User: What surface of the target does this nanobody cover?

Model: It covers a mostly helical face of a HigA2-like helix-turn-helix domain-containing protein, including a loop between helices. All structures and binding outcomes here are predictions, with no measured affinities behind them.

User: Here are the sequences, numbered sequentially rather than by an antibody scheme.

Target: MSTARATATADQLDPPRSSPDLEVRELEKRTRLMRIITRLIAVSDLGSREIARRAGLPVQKISDLLAGRLEHLGVDELHALRRTLELEAP

Starting nanobody: QVQLQESGGGLVQAGGSLRLSCAASGTIFNIFSMGWYRQAPGKERELVAGIFMFGILEYADSVKGRFTISRDNAKNTVYLQMNSLKPEDTAVYYCAVINVLSGGSGDLRRYWGQGTQVTVSS

Folding the sequences together gives this model.
């Protein structure tokens, strides 16, 4: 008795997605850095071009940050901004 | 252009309360922050409380638990409720607004109010 199993169980599933927990943790880290960075910008007397120059970043990155386009800044760039602004605090 | 009108300062006994107001008029787009700074005689100006972009609130350690900053978006007005006042809170209080300028590199423009005196007697 040969039983050819129906291959209805051959449903094709999409590949597994990236872990949502990793994406949330990165967002939380970036949010904490943004809280620090925004306060430091406010208490400084620096403009966008001087902030970019001191952080070693293109001025477009500062424009992205001020426009809320945080996906255009990496975590390492946010760390560089925090370090730069902490040193320049009056 | 942004114009700031401050009110609510004055003389109060220690332990008392005051509420400062700062009405902002003019081009009220792309606010980076609105907040209060203070400067006592012989001291440097310091941030007291601020509302920043993304809804971030910051307070100086010396006022946490006693002062509350809030904003009425319909009126473009920021408030500082100051409770449990101490003589050390005596200072000129300045409202400040920082705009992100549109149409350019996204530069920051800082505006200051005229200052309002708060005096806390022992």
């Amino acid at each position: 008795m040969s039983t050819a199993r129906a291959t209805a169980t051959a449903d094709q599933l999409d590949p597994p997605r990236s872990s949502p927990d990793l994406e949330v943790r990165e967002l939380e880290k970036r949010t904490r850095l943004m809280r620090i960075i925004t306060r430091l910008i406010a208490v400084s007397d620096l403009g966008s071009r001087e902030i970019a120059r001191r952080a070693g970043l293109p001025v477009q990155k500062i424009s992205d940050l001020l426009a809320g386009r945080l996906e255009h800044l990496g975590v390492d760039e946010l760390h560089a901004l925090r370090r730069t602004l902490e040193l320049e605090a009056p | 252009q942004v114009q700031l009108q401050e009110s609510g300062g004055g003389l109060v006994q220690a332990g008392g309360s005051l509420r400062l107001s700062c009405a902002a008029s003019g081009t009220i787009f792309n606010i980076f922050s609105m907040g209060w700074y203070r400067q006592a005689p012989g001291k440097e100006r310091e941030l007291v409380a601020g509302i920043f972009m993304f809804g971030i609130l910051e307070y100086a350690d010396s006022v946490k638990g006693r002062f509350t900053i809030s904003r009425d978006n319909a009126k473009n007005t920021v408030y500082l409720q100051m409770n449990s006042l101490k003589p050390e809170d005596t200072a000129v209080y300045y409202c400040a607004v920082i705009n992100v300028l549109s149409g350019g590199s996204g530069d920051l423009r800082r505006y200051w109010g005229q200052g309002t005196q708060v005096t806390v007697s022992s």

What happens with Val100 to Ile and Ser105 to Val in the nanobody's CDR3?

Model: Val100 rests on target Leu66, and Ser105 makes a backbone hydrogen bond with target Ser63. The pair is expected to enhance affinity and becomes the parent sequence. Ile100 keeps Leu66, while Val105 trades the bond for packing against target Arg49 and Val59. Added nonpolar contact may explain the gain.

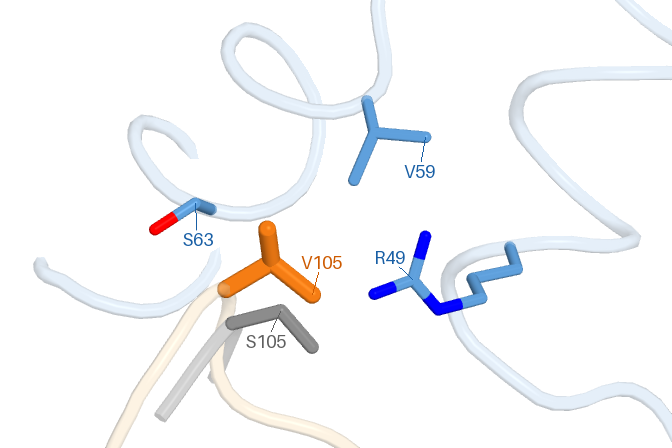
Ser105 to Val near target Arg49, Val59 and Ser63, with the old side chain gray, the new orange and the target blue. Throughout, dashed lines are the polar contacts of just the one model drawn; only those that persist from model to model count as bonds in the text.

User: What about Phe32 to Tyr, Phe52 to Leu and Met53 to Trp?

Model: Phe32 in CDR1 touches target Thr38, Ile41, Ala42 and Leu66. In CDR2, Phe52 meets target Thr38, Arg39 and Ala42, and Met53 meets Leu66. The calculation strongly disfavors the trio. No reliable pose emerges, so the cause is unclear.

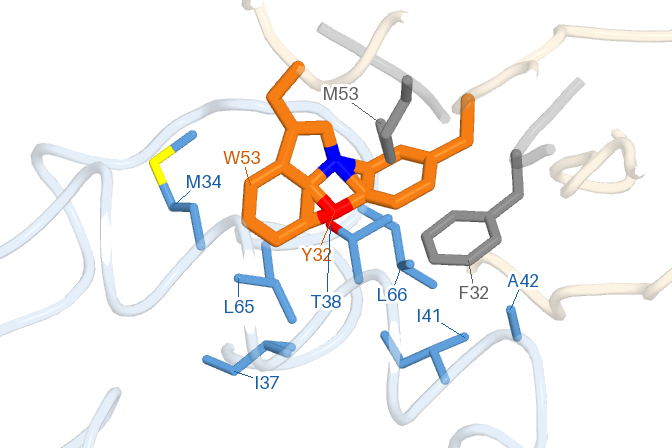
Phe32 to Tyr and Met53 to Trp around target Thr38, Ile41, Ala42 and Leu66.

User: And Phe54 to Gly?

Model: This CDR2 ring lies against target Met34, Gly68 and Leu70. Removing it is expected to reduce affinity sharply. The nanobody cannot be placed confidently, suggesting the ring is a hydrophobic anchor.

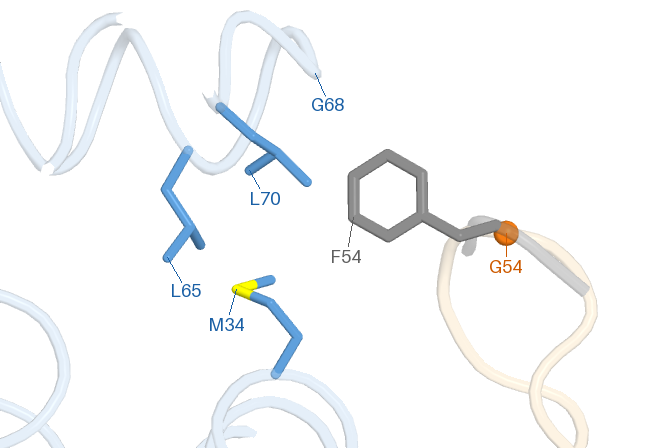
Phe54 to Gly, overlaid on the parent pose, near target Met34, Gly68 and Leu70.

User: How do Met53 to Arg, Glu58 to Ala and Gly106 to Leu fare?

Model: Met53 contacts target Leu66. Glu58 in CDR2 touches target Arg39 and salt-bridges Arg35, while Gly106's backbone bonds to target Ser48. This set is heavily disfavored. The pose is uncertain, and no single mutation can be blamed.

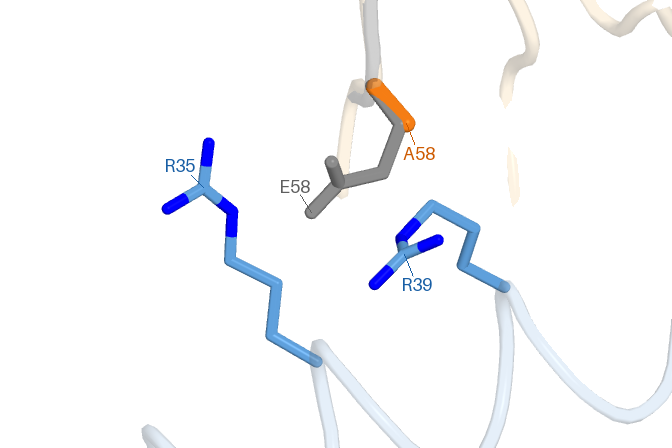
Glu58 to Ala, overlaid on the parent pose, near target Arg35 and Arg39.

User: What about Ile98 to Thr, Ile100 to Leu and Arg110 to Lys in CDR3?

Model: The isoleucines touch target Ala42 and Leu66, respectively. Arg110 lies against target Asp45 and hydrogen-bonds to the backbone of Ile41, Ser44 and Leu46. Expected affinity falls steeply. There is no dependable pose, but lysine may fail to reproduce arginine's spread of bonds.

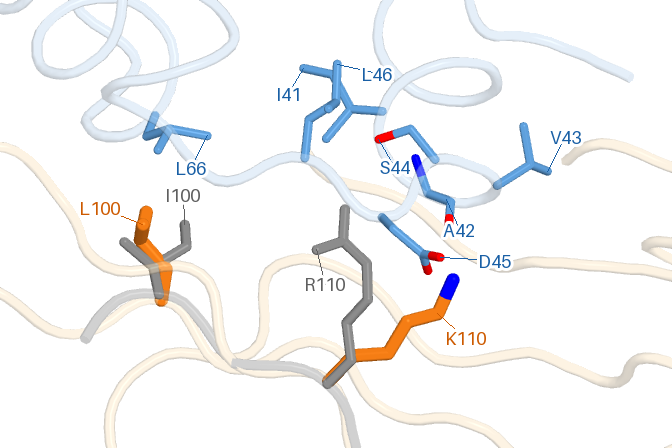
Arg110 to Lys and Ile100 to Leu, overlaid on the parent pose, near target Ile41, Ser44, Asp45, Leu46 and Leu66.

User: And Glu58 to Asp, Gly104 to Pro and Gly106 to Leu?

Model: Glu58 pairs with target Arg35, Gly104 has no lasting contact, and Gly106 bonds to target Ser48. The calculation favors this trial, so all three carry forward. Asp58 salt-bridges target Arg39 instead, and Pro104 grazes target Gln60 and Ser63. Leu106 keeps the backbone bond, adds another to Ser63, and packs against target Ser63, Leu66 and Ala67. Val105 also reaches Ser63. Fuller packing and a stiffer loop could both contribute.

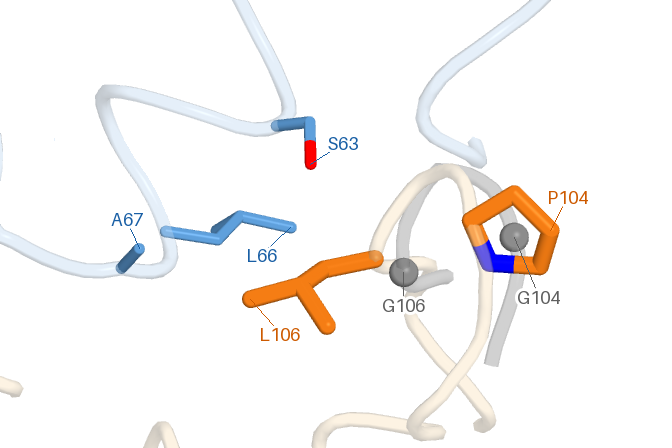
Gly106 to Leu and Gly104 to Pro beside target Ser63, Leu66 and Ala67.

User: What do Phe54 to Gly and Val105 to Gly do?

Model: Phe54 covers target Met34, Thr38, Gly68 and Leu70; Val105 touches target Val59 and Ser63. A large reduction in affinity is expected. No convincing pose forms, as with Gly54 alone, so Val105's share is unknown.

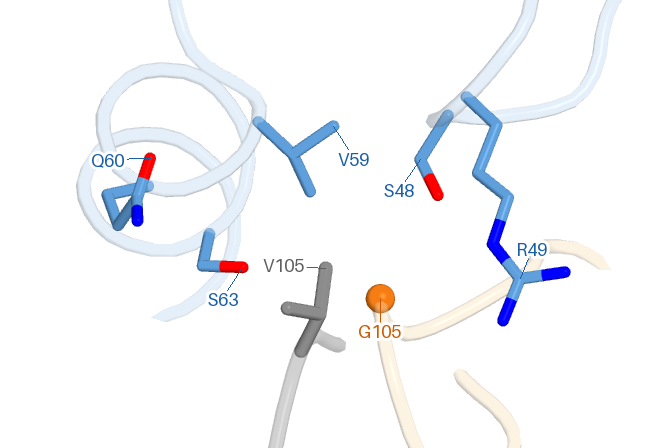
Val105 to Gly near target Arg49, Val59 and Ser63.

User: How about Gly55 to Arg and Asp58 to Gln?

Model: Gly55 in CDR2 has no persistent contact, and Asp58 pairs with target Arg39. These are strongly disfavored. The pose is unreliable, though adding positive charge and removing an acid near target arginines could be unfavorable.

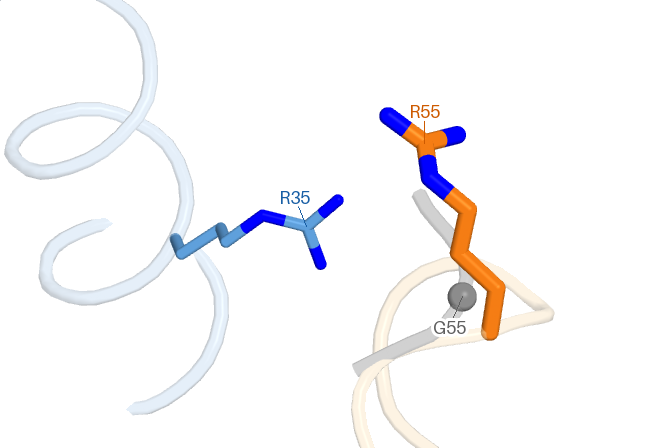
Gly55 to Arg, overlaid on the parent pose, near target Arg35.

User: And Phe54 to Pro, Asp58 to Asn and Leu108 to Phe?

Model: Phe54 covers the target's Met34 patch, Asp58 pairs with Arg39, and Leu108 in CDR3 touches Leu66. The combination is expected to reduce affinity greatly. Phe108 adds target Ile41 and Ile51, but Pro54 loses steady contact and Asn58 merely rests against target Arg35. Phe32, Phe52 and Val105 each shed a contact too. These losses probably outweigh the extra packing.

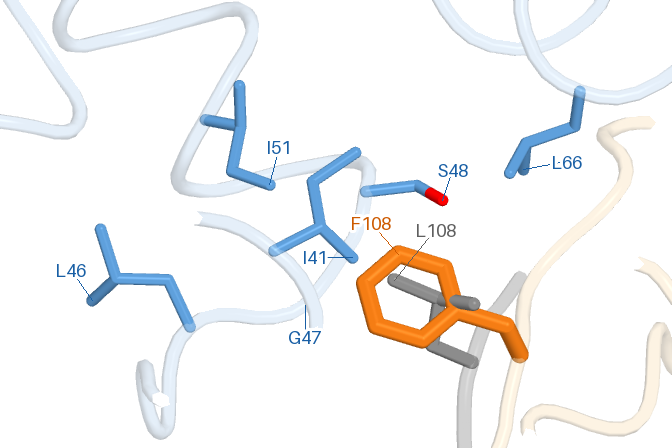
Leu108 to Phe among target Ile41, Ile51 and Leu66.

User: What about Phe54 to Tyr, Ile98 to Lys and Leu106 to Thr?

Model: On the target, Phe54 covers the same patch, Ile98 touches Ala42, and Leu106 spans Ser63, Leu66 and Ala67. The calculation disfavors this by a wide margin. Tyr54 bonds to target Leu65's backbone and Lys98 to that of Ile41 and Ser44, while Arg110's bonds rearrange. Tyr54 loses target Thr38 and Gly68, and Thr106 loses Ala67 and the Ser63 bond. The new polar contacts may not repay the lost packing and the cost of shedding water.

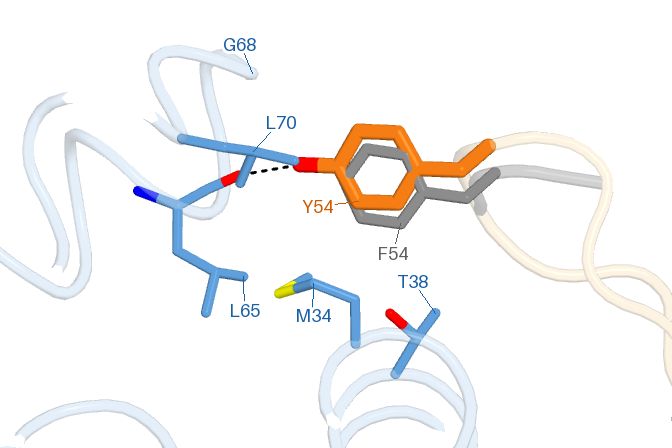
Phe54 to Tyr near target Met34, Leu65 and Leu70.

User: And Met53 to Arg alone?

Model: Met53 leans on target Leu66. Expected affinity drops sharply. No trustworthy pose results; a charged group probably suits this nonpolar spot poorly.

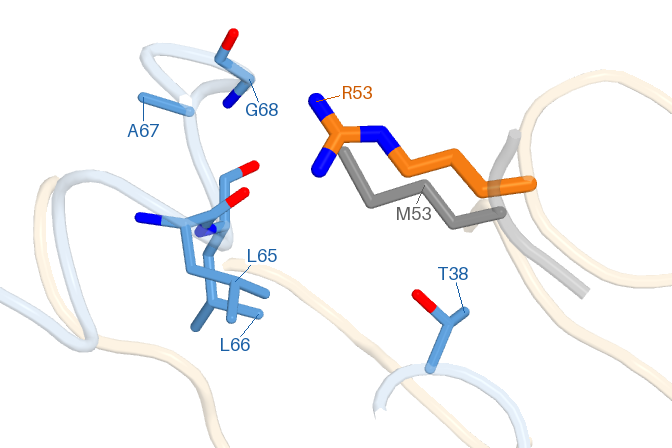
Met53 to Arg, overlaid on the parent pose, near target Thr38 and Leu66.

User: What does Leu101 to Val do?

Model: This CDR3 residue has no steady target contact. The mutation is favored and joins the parent sequence. Val101 makes none either, while Asp58 loses packing against target Arg39 and Arg110 loses its bond to target Ser44's backbone. The contacts do not explain the gain.

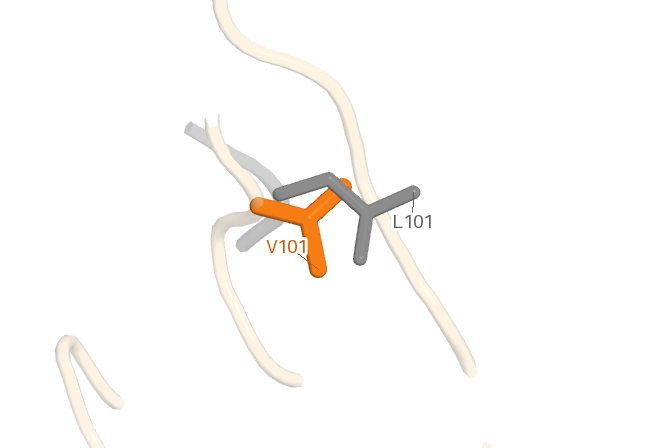
Leu101 to Val, with no target residue close enough to draw.

User: How about Asp107 to Gly?

Model: Asp107 in CDR3 hydrogen-bonds to target Ser48's side chain and backbone. The mutation is expected to reduce affinity. Gly107 only brushes target Ser48 and Leu66, so the missing bonds are the likely cost.

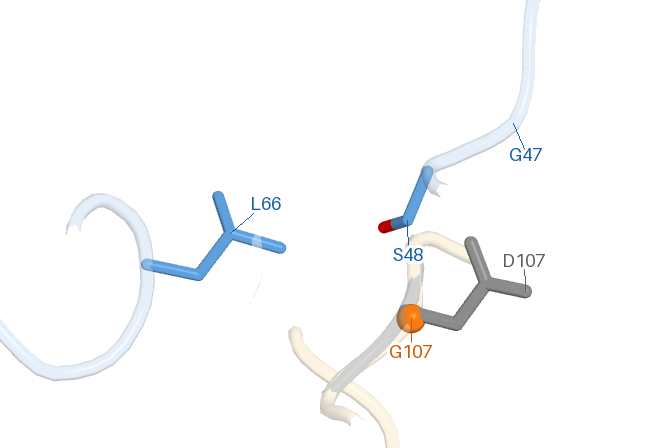
Asp107 to Gly near target Gly47, Ser48 and Leu66.

User: And Met53 to Arg, Phe54 to Gly and Leu106 to Pro?

Model: Met53 and Leu106 both touch target Leu66, and Phe54 covers target Met34, Gly68 and Leu70. This trial is heavily disfavored. Arg53 bonds to Leu66's backbone and framework Tyr37 to target Ala42's, but Gly54 holds nothing steadily and Pro106 loses target Leu66 and Ala67. Lost hydrophobic contact probably dominates.

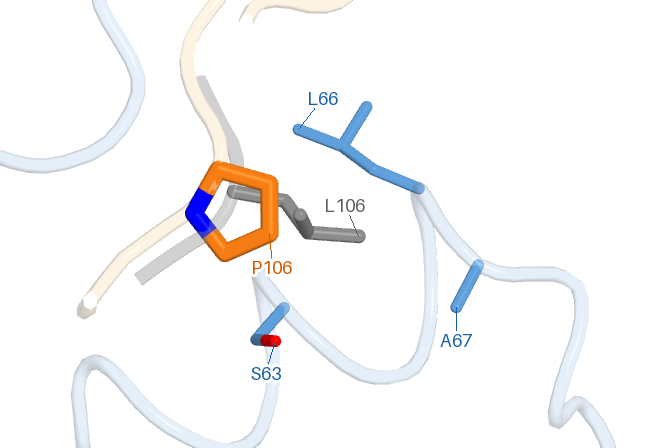
Leu106 to Pro beside target Ser63, Leu66 and Ala67.

User: What about Asp107 to Ser?

Model: Asp107 holds target Ser48 through hydrogen bonds. The calculation disfavors serine here. It only skims target Ser48 and Leu66, suggesting a short hydroxyl cannot replace the carboxylate.

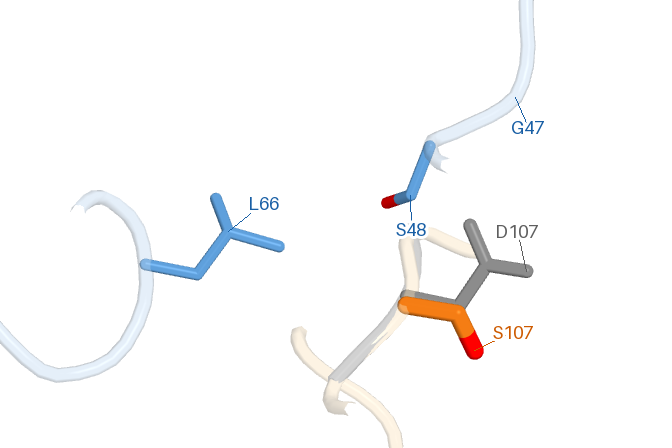
Asp107 to Ser near target Gly47, Ser48 and Leu66.

User: And Arg110 to Leu?

Model: Arg110 bonds to the backbone of target Ile41 and Leu46 and lies against Asp45. Leucine is expected to reduce affinity greatly. It makes no lasting contact and the pose shifts, probably because its side chain cannot donate hydrogen bonds.

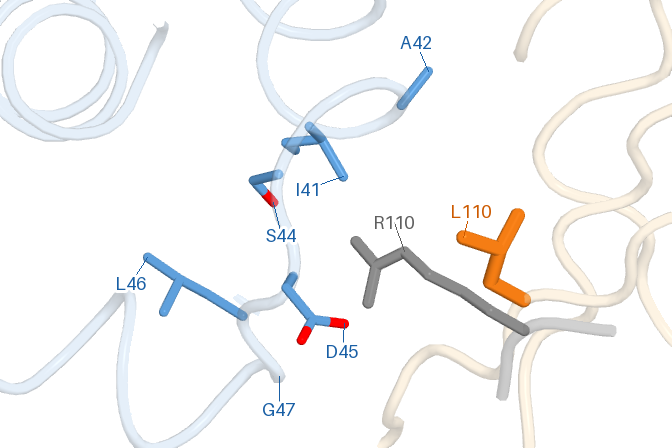
Arg110 to Leu near target Ile41, Asp45 and Leu46.

User: Which design comes out best overall?

Model: It is the one carrying Glu58 to Asp, Val100 to Ile, Leu101 to Val, Gly104 to Pro, Ser105 to Val and Gly106 to Leu. The calculation strongly favors it over the start and models its interface confidently.

Final nanobody: QVQLQESGGGLVQAGGSLRLSCAASGTIFNIFSMGWYRQAPGKERELVAGIFMFGILDYADSVKGRFTISRDNAKNTVYLQMNSLKPEDTAVYYCAVINIVSGPVLDLRRYWGQGTQVTVSS

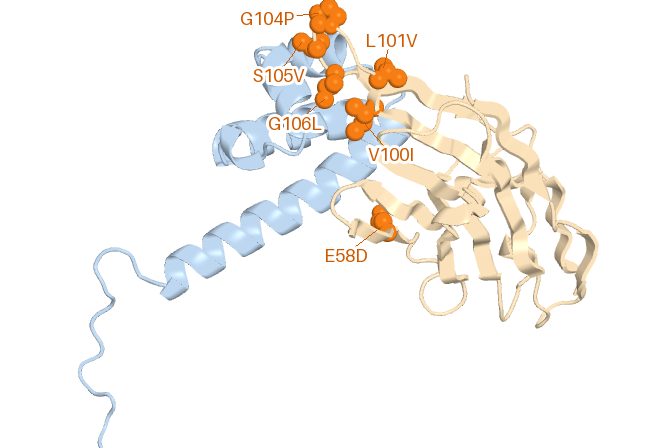
The final complex, with the target pale blue, the nanobody pale orange and the changed side chains as orange spheres.

User: What does this target want from a binder?

Model: The predictions favor hydrophobic coverage with precise polar anchors. Binder Phe54 covers target Met34, Gly68 and Leu70, while Met53, Ile100, Leu106 and Leu108 gather around target Leu66. Binder Phe32, Phe52 and Ile98 meet target Ala42, and Val105 meets Val59 and Ser63. Binder Asp107 bonds to target Ser48, Arg110 to the backbone flanking the Asp45 loop, and an acid at binder position 58 faces target Arg35 or Arg39.

Single mutations argue against stripping away Phe54's ring, putting arginine at 53, shrinking Asp107 or making Arg110 nonpolar. The other preferences are less certain, because those positions change only in combination.